The target is an HxlR family transcriptional regulator from Mucilaginibacter.

Target sequence: MGMINVNGKVQEATCLQERAAMLDTFEALAGKWKLPILRYLSNRPDEQNTFKKIQRELGAISAKVLTQELKDLETNKLITRTVLPTKPVMVAYRVTQHGLTVIPLTDQIVQWGLNHRTELR

Starting nanobody, numbered sequentially rather than by an antibody scheme: QVQLVESGGSLVQPGGSLRLSCAASGRTSSIIEVGWFRQAPGKEREFVAAIYWAAPIANYADSAKGRFTLSRDNTKNTVYLQMNSLKPDDTAVYYCAARRRPSGSIRGQEGLYWGQGTQVTVSS

Structure prediction before any mutation:
């Protein structure tokens, strides 16, 4: 049972509230690559994480898909996009503080995936 | 670069209480999780508790559950470990450690930035 804060009062969420919250989560985080991108960037907080660097190091992601995933993450305030003062002009991406709130969820998802992999053997 | 400074360790009687502080400085905005560990003489360093920096999610070792409580004050970049009902077995040097990357591991003690420790002694 999830807990919800209503005007400073913590109370149990109703079933409808829980479903709505899950749908909101999927709206922000669904897709194969959003969580891997967040973990990639969070592992490299002191680096200049350009589009090409991210694409190369993630491997199997197309430029079209990466473009869309980065736009979605930025729209949901999970990453920031910064134009670098370079020639030629380059863009770097960084996880926001709000984006870092997703890392605990990703820790659980990784653990579940590792356990699931073992179960399917 | 992150620096951690522990404070608050002292001598207390069995059944007493103590609050430890772990103050972080440097590149604190990338901290993911802060953990507390302890090392008694002749023993290996062991996990006590950890809390996520950006979310109030905490995990405790079995020996700490019910007696110790983690909290944080992000305006002071500080994590607190409130220790109640202290026992002689809690005597140790207490260390805080920060996980700055998902690839690091609190429980595995990998990829962490460590403080210098603070001594807690529980004796009558």
């Amino acid at each position: 049972m999830g807990m919800i804060n209503v005007n400073g009062k913590v109370q149990e969420a109703t079933c409808l509230q829980e479903r709505a919250a899950m749908l909101d989560t999927f709206e922000a985080l669904a897709g194969k690559w959003k969580l891997p991108i967040l973990r990639y960037l969070s592992n490299r907080p002191d680096e200049q994480n350009t589009f090409k660097k991210i694409q190369r190091e993630l491997g199997a992601i197309s430029a079209k898909v990466l473009t869309q995933e980065l736009k979605d993450l930025e729209t949901n305030k999970l990453i920031t996009r910064t134009v670098l003062p370079t020639k030629p002009v380059m863009v770097a991406y960084r996880v926001t503080q709000h984006g870092l709130t997703v890392i605990p969820l990703t820790d659980q998802i990784v653990q579940w995936g590792l356990n699931h992999r073992t179960e399917l053997r | 670069q992150v620096q951690l400074v522990e404070s608050g360790g002292s001598l207390v009687q069995p059944g007493g209480s103590l609050r430890l502080s772990c103050a972080a400085s440097g590149r604190t905005s990338s901290i993911i999780e802060v953990g507390w560990f302890r090392q008694a003489p002749g023993k290996e360093r062991e996990f006590v508790a950890a809390i996520y920096w950006a979310a109030p999610i905490a995990n405790y070792a079995d020996s700490a559950k019910g007696r110790f409580t983690l909290s944080r004050d992000n305006t002071k970049n500080t994590v607190y470990l409130q220790m109640n009902s202290l026992k002689p077995d809690d005597t140790a040097v207490y260390y805080c450690a920060a996980r700055r990357r998902p690839s690091g591991s609190i429980r595995g003690q990998e990829g962490l930035y460590w403080g210098q420790g603070t001594q807690v002694t529980v004796s009558s």

Every structure and effect described here comes from computational prediction, not from measurement.

Q: Would p.Arg100Lys + p.Arg101Asn likely compromise the nanobody's hold on the target?

A: Yes, the predicted hold weakens. In the binder's CDR3, Arg100 forms a salt bridge with target Asp46, and Arg101 hydrogen-bonds to the backbone of target Asn43. Lysine keeps the charge, yet the variant cannot be placed reliably, and either mutation could be responsible. The starting design remains the template, the best design so far, on which each trial builds.

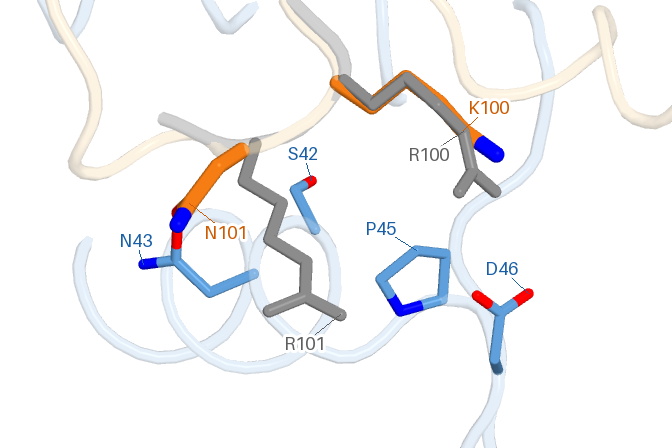
Mutations p.Arg100Lys + p.Arg101Asn are overlaid on the template's pose, with old side chains gray, new ones orange, and target Asn43 and Asp46 blue. These views use one predicted model apiece and draw its polar contacts as dashes; the description keeps to bonds found in a majority of the models.

Q: Is p.Tyr52Asp + p.Ile57Thr an upgrade over the template?

A: No, it is a predicted downgrade. Both original CDR2 residues rest against target Pro104, and Tyr52 hydrogen-bonds to target Asp107. Shrinking that nonpolar surface while bringing a negative charge toward Asp107 plausibly hurts.

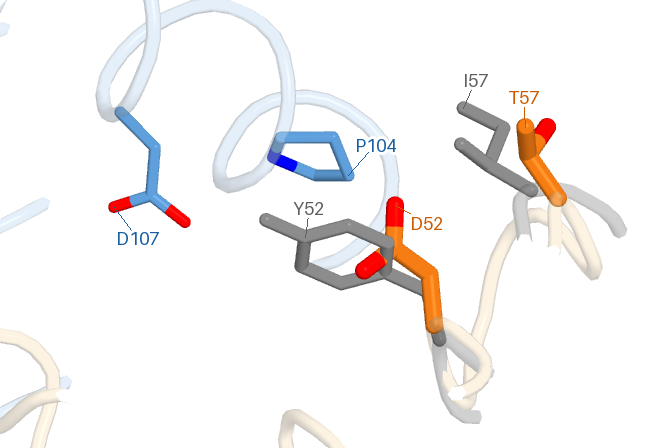
Mutations p.Tyr52Asp + p.Ile57Thr are superimposed near target Pro104 and Asp107.

Q: Would dropping p.Ser29Ile + p.Tyr52Trp + p.Arg100Tyr from the panel mean missing a better binder?

A: No, predicted binding declines. In the template, the Ser29 backbone bonds to target Gln97, Tyr52 to target Asp107, and Arg100 pairs with target Asp46. The new contacts are uncertain, but removing the hydroxyl at 52 and the charge at 100 may cost two polar links.

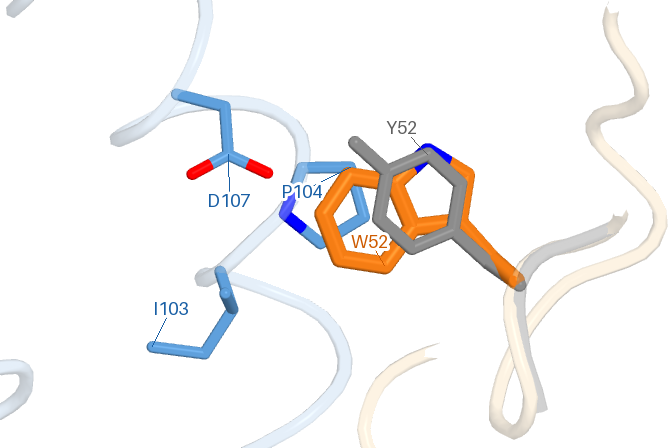
Mutation p.Tyr52Trp is overlaid beside target Ile103, Pro104 and Asp107.

Q: What is the expected affinity change for p.Ser30Asn?

A: A decrease. Ser30 in the binder's CDR1 lies against target Pro45. With asparagine, no dependable binding arrangement emerges, and the contacts do not explain why.

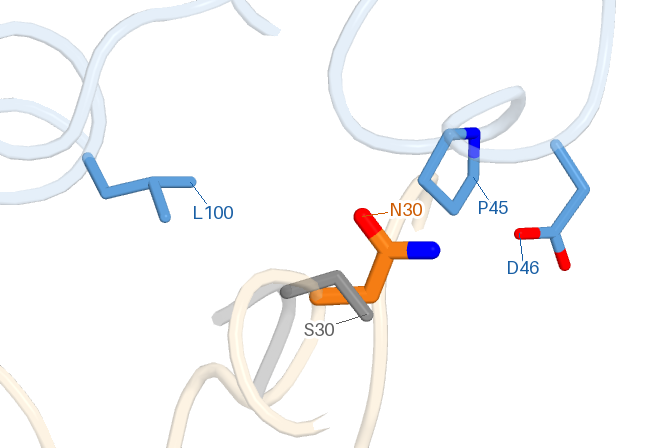
Mutation p.Ser30Asn is superimposed near target Pro45, Asp46 and Leu100.

Q: Is p.Ile31Phe + p.Ile57Thr likely to loosen the binder's grip?

A: Unlikely; the modelled grip stays about the same, and the template is kept. Binder Ile31 only grazes target Leu100, Ile57 meets target Pro104, and neither replacement makes a lasting contact. Binder Arg27 and Ala54 also lose packing. Ile57 thus seems dispensable, which casts suspicion on p.Tyr52Asp in the second trial.

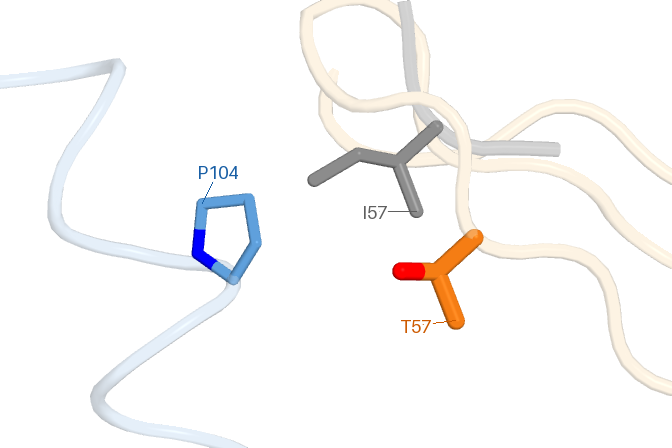
Mutation p.Ile57Thr is shown with target Pro104.

Q: Does p.Pro102Phe improve on the template?

A: No, it is a step down in predicted binding. Binder Pro102 nestles among target Arg39, Ser42, Asn43 and Ile103. Its compact ring probably fits this spot and restrains CDR3 in a way phenylalanine cannot.

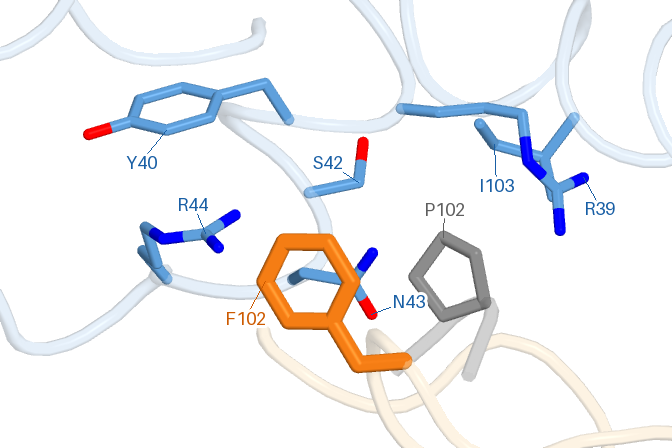
Mutation p.Pro102Phe is overlaid among target Arg39, Ser42, Asn43 and Ile103.

Q: Suppose we skip p.Arg27Ile + p.Ser29Asp + p.Ser30His. Do we miss a better binder?

A: Yes, it is predicted to bind better and becomes the template. Binder position 27 gives up its salt bridge to target Asp46, but Asp29 trades a backbone bond to target Gln97 for a salt bridge with target Arg94. His30 keeps the contact with target Pro45, extends to Arg94 and Leu100, and hydrogen-bonds to Arg94 and the Val95 backbone. A ring that both packs and bonds seems suited to this mixed patch, though no single mutation can take the credit.

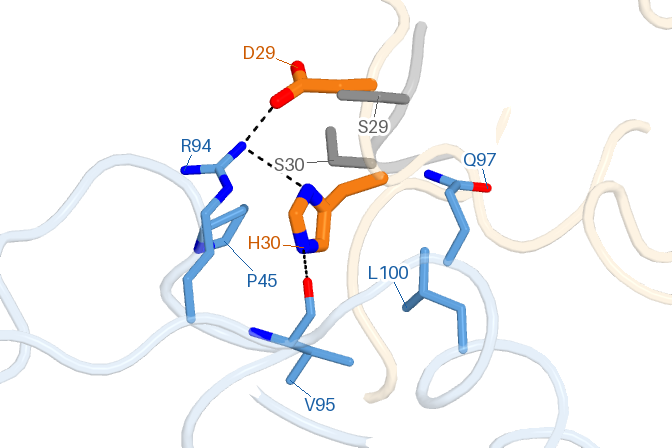
Mutations p.Ser29Asp + p.Ser30His appear with target Pro45, Arg94, Val95, Gln97 and Leu100.

Q: How is affinity expected to change with p.Ile32Thr + p.Tyr52Ile + p.Pro102Lys?

A: A large decrease is predicted. Binder Ile32 and Pro102 both touch target Ile103, while Tyr52 covers target Pro104. The variant has no trustworthy placement, perhaps because so much packing on this helix is disturbed at once.

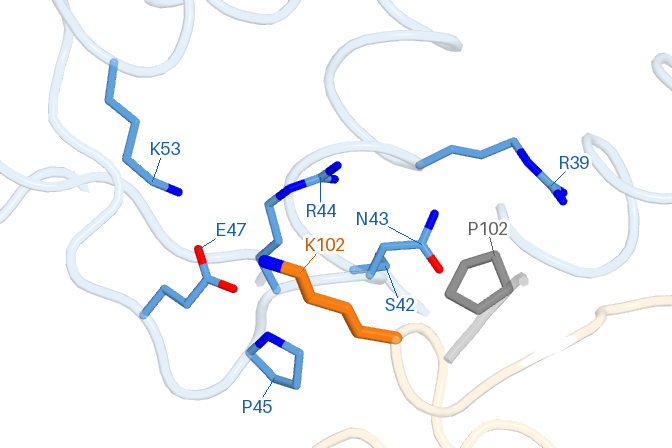
Mutation p.Pro102Lys is superimposed near target Arg39, Ser42 and Asn43.

Q: Would p.Ala54Leu likely weaken the hold on the target?

A: Yes, the computed hold weakens sharply. Binder Ala54 sets its methyl group against target Leu100 and Thr101. Crowding is a tempting explanation, but the leucine's position is too uncertain to show it.

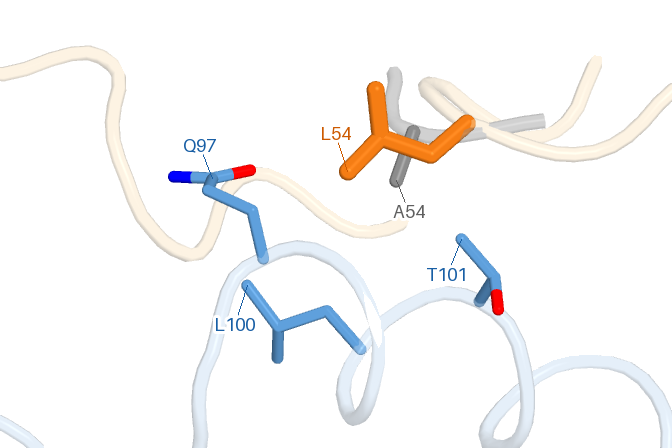
Mutation p.Ala54Leu is shown with target Gln97, Leu100 and Thr101.

Q: Is p.Ala54Leu + p.Arg101Met an upgrade for binding?

A: No, it is a predicted sideways move, so the template stands. Here binder Leu54 does fit against target Leu100 and Thr101. Met101 keeps arginine's contact with target Asn43 but not Pro45. Binder Asp29 gains a backbone bond to target Gln97, and Ile57 leaves target Pro104. Methionine apparently offsets the leucine's penalty, by a route the contacts do not reveal.

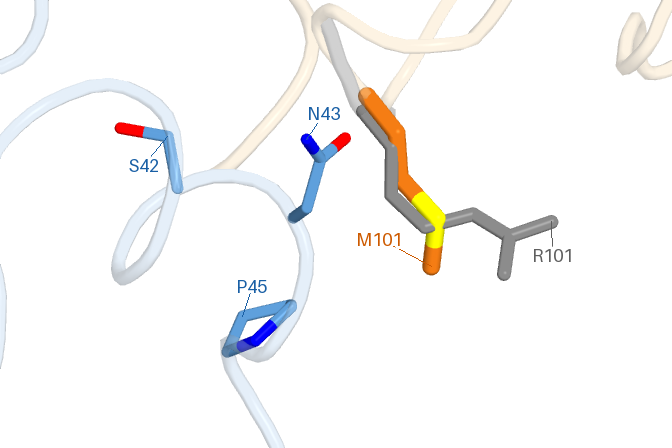
Mutation p.Arg101Met appears beside target Ser42, Asn43 and Pro45.

Q: Would leaving out p.Ser103Gly cost us a better binder?

A: No, predicted binding falls steeply. Binder Ser103 hydrogen-bonds to target Asn43 through both side chain and backbone. Glycine removes the hydroxyl and may let the loop move enough to lose the backbone bond too.

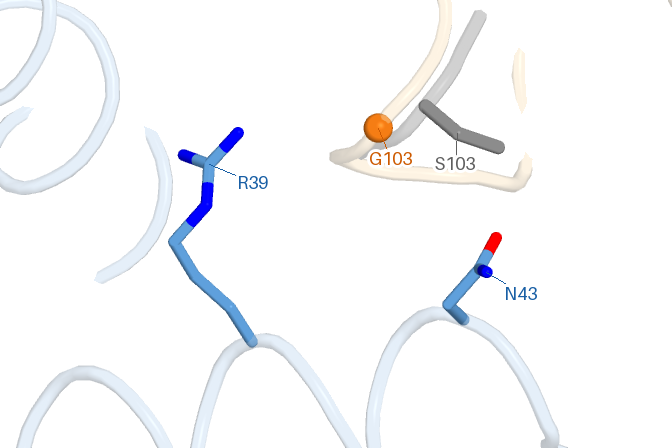
Mutation p.Ser103Gly is shown with target Arg39 and Asn43.

Q: What affinity change should we expect from p.Asp29Glu + p.Tyr52Lys + p.Pro102Ala?

A: A large predicted decrease. These mutations lengthen the acid paired with target Arg94, remove the aromatic ring on target Pro104, and replace the proline against target Ser42, Asn43 and Ile103. Their effects cannot be separated, but every variant so far that alters binder Tyr52 or Pro102 fares worse.

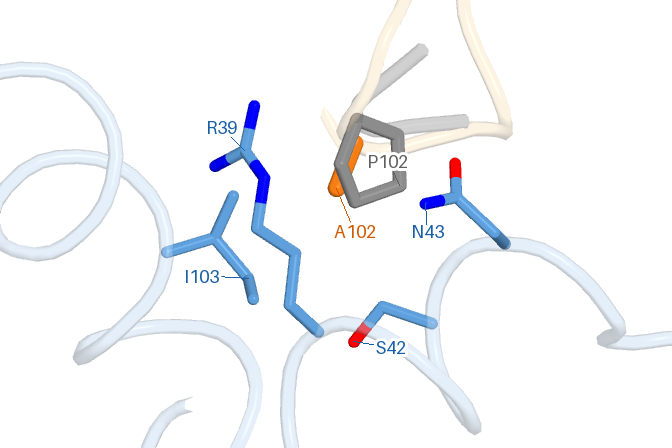
Mutation p.Pro102Ala appears among target Arg39, Ser42, Asn43 and Ile103.

Q: Is p.Ala54Gln likely to compromise the binder's hold?

A: Yes, the predicted loss is severe. Glutamine brings a polar amide to where alanine meets target Leu100 and Thr101, and no clear binding mode results. As with leucine, enlarging this residue without another change seems poorly tolerated.

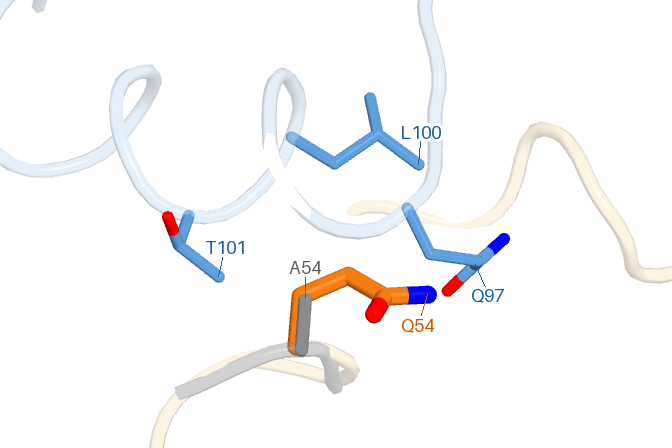
Mutation p.Ala54Gln is overlaid near target Gln97, Leu100 and Thr101.

Q: Is p.Ile27Arg + p.Ala55Val a step up from the template?

A: Yes, it is a predicted upgrade, and both mutations carry forward. Binder Arg27 restores the salt bridge to target Asp46, which isoleucine only brushes. Val55 reaches target Thr101 and Pro104, where alanine makes no stable contact. Binder Asp29 gains a backbone bond to target Gln97, and His30 bonds to the backbone of target Ser42, while binder Ala54 and Ile57 lose some packing. Charge pairing and added nonpolar contact may both contribute.

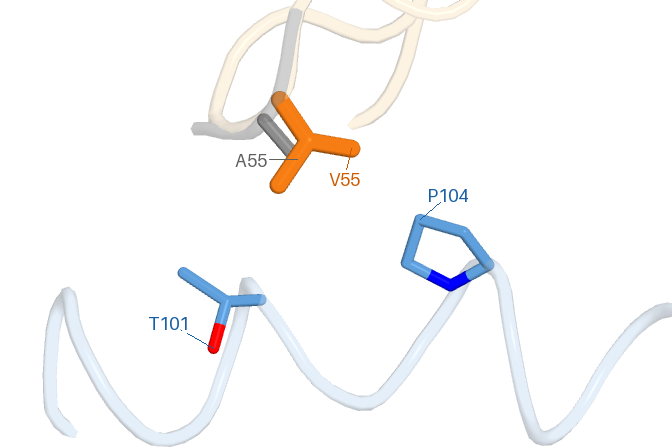
Mutation p.Ala55Val is shown with target Thr101 and Pro104.

Q: If we drop p.Arg101Val from the panel, do we miss a better binder?

A: Yes, predicted binding improves, and this becomes the template. Binder Arg101 now touches only target Asn43, whereas valine meets both Asn43 and Pro45. Elsewhere, binder Ala54 regains target Leu100, and Pro102 loses target Arg39. A short, branched hydrocarbon probably suits the Pro45 ring better than a long, charged chain does.

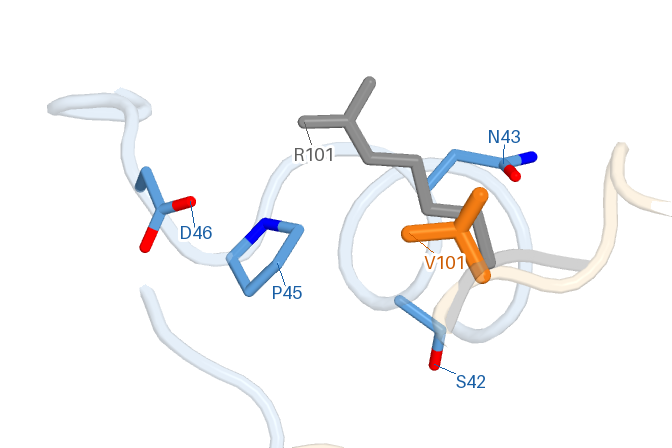
Mutation p.Arg101Val appears beside target Ser42, Asn43, Pro45 and Asp46.

Q: What is the expected affinity change for p.Ile32Ala + p.Val55Arg?

A: A large decrease. Binder Ile32 leans on target Ile103, and Val55 on target Thr101. The variant's contacts are unresolved, but alanine may leave a gap, and arginine may be too bulky or polar for its site.

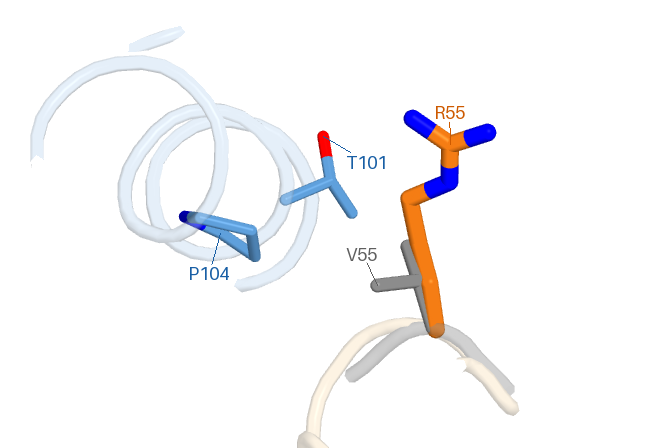
Mutation p.Val55Arg is superimposed near target Thr101 and Pro104.

The best design overall carries p.Ser29Asp + p.Ser30His + p.Ala55Val + p.Arg101Val, with Arg27 restored. It has a confidently modelled interface and is predicted to bind far better than the start.

Final sequence: QVQLVESGGSLVQPGGSLRLSCAASGRTDHIIEVGWFRQAPGKEREFVAAIYWAVPIANYADSAKGRFTLSRDNTKNTVYLQMNSLKPDDTAVYYCAARRVPSGSIRGQEGLYWGQGTQVTVSS

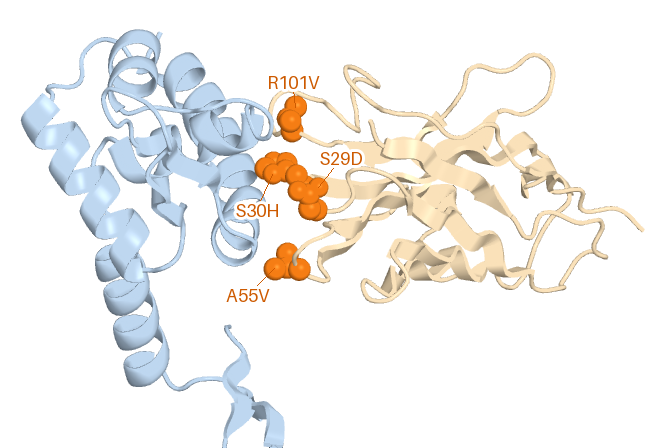
The final complex shows the target in pale blue and the binder in pale orange, with side chains that differ from the start as orange spheres.

So what does this target want from a binder? The predictions favor positive partners for its acids: binder Arg27 and Arg100 for target Asp46, and binder Arg99 for target Asp107. In CDR1 they favor His30, whose ring spans target Ser42, Pro45 and Leu100, together with Asp29. In the final model Asp29 bonds to target Gln97 through its backbone, so the need for its charge is unproven.

Along the target helix from Leu100 to Asp107, the predictions favor mostly nonpolar binder residues: hydrophobic Ile32, aromatic Tyr52 with its hydroxyl, small Ala54 and branched Val55. Around target Asn43, they favor a CDR3 with compact Val101, rigid Pro102 and hydrogen-bonding Ser103.

On the binder, they argue against replacing Tyr52 or Pro102, putting glycine at 103 or asparagine at 30, and enlarging Ala54 on its own. Shrinking Ile32, replacing Arg100 and putting arginine at 55 also look unfavorable, although that evidence comes only from combined mutations.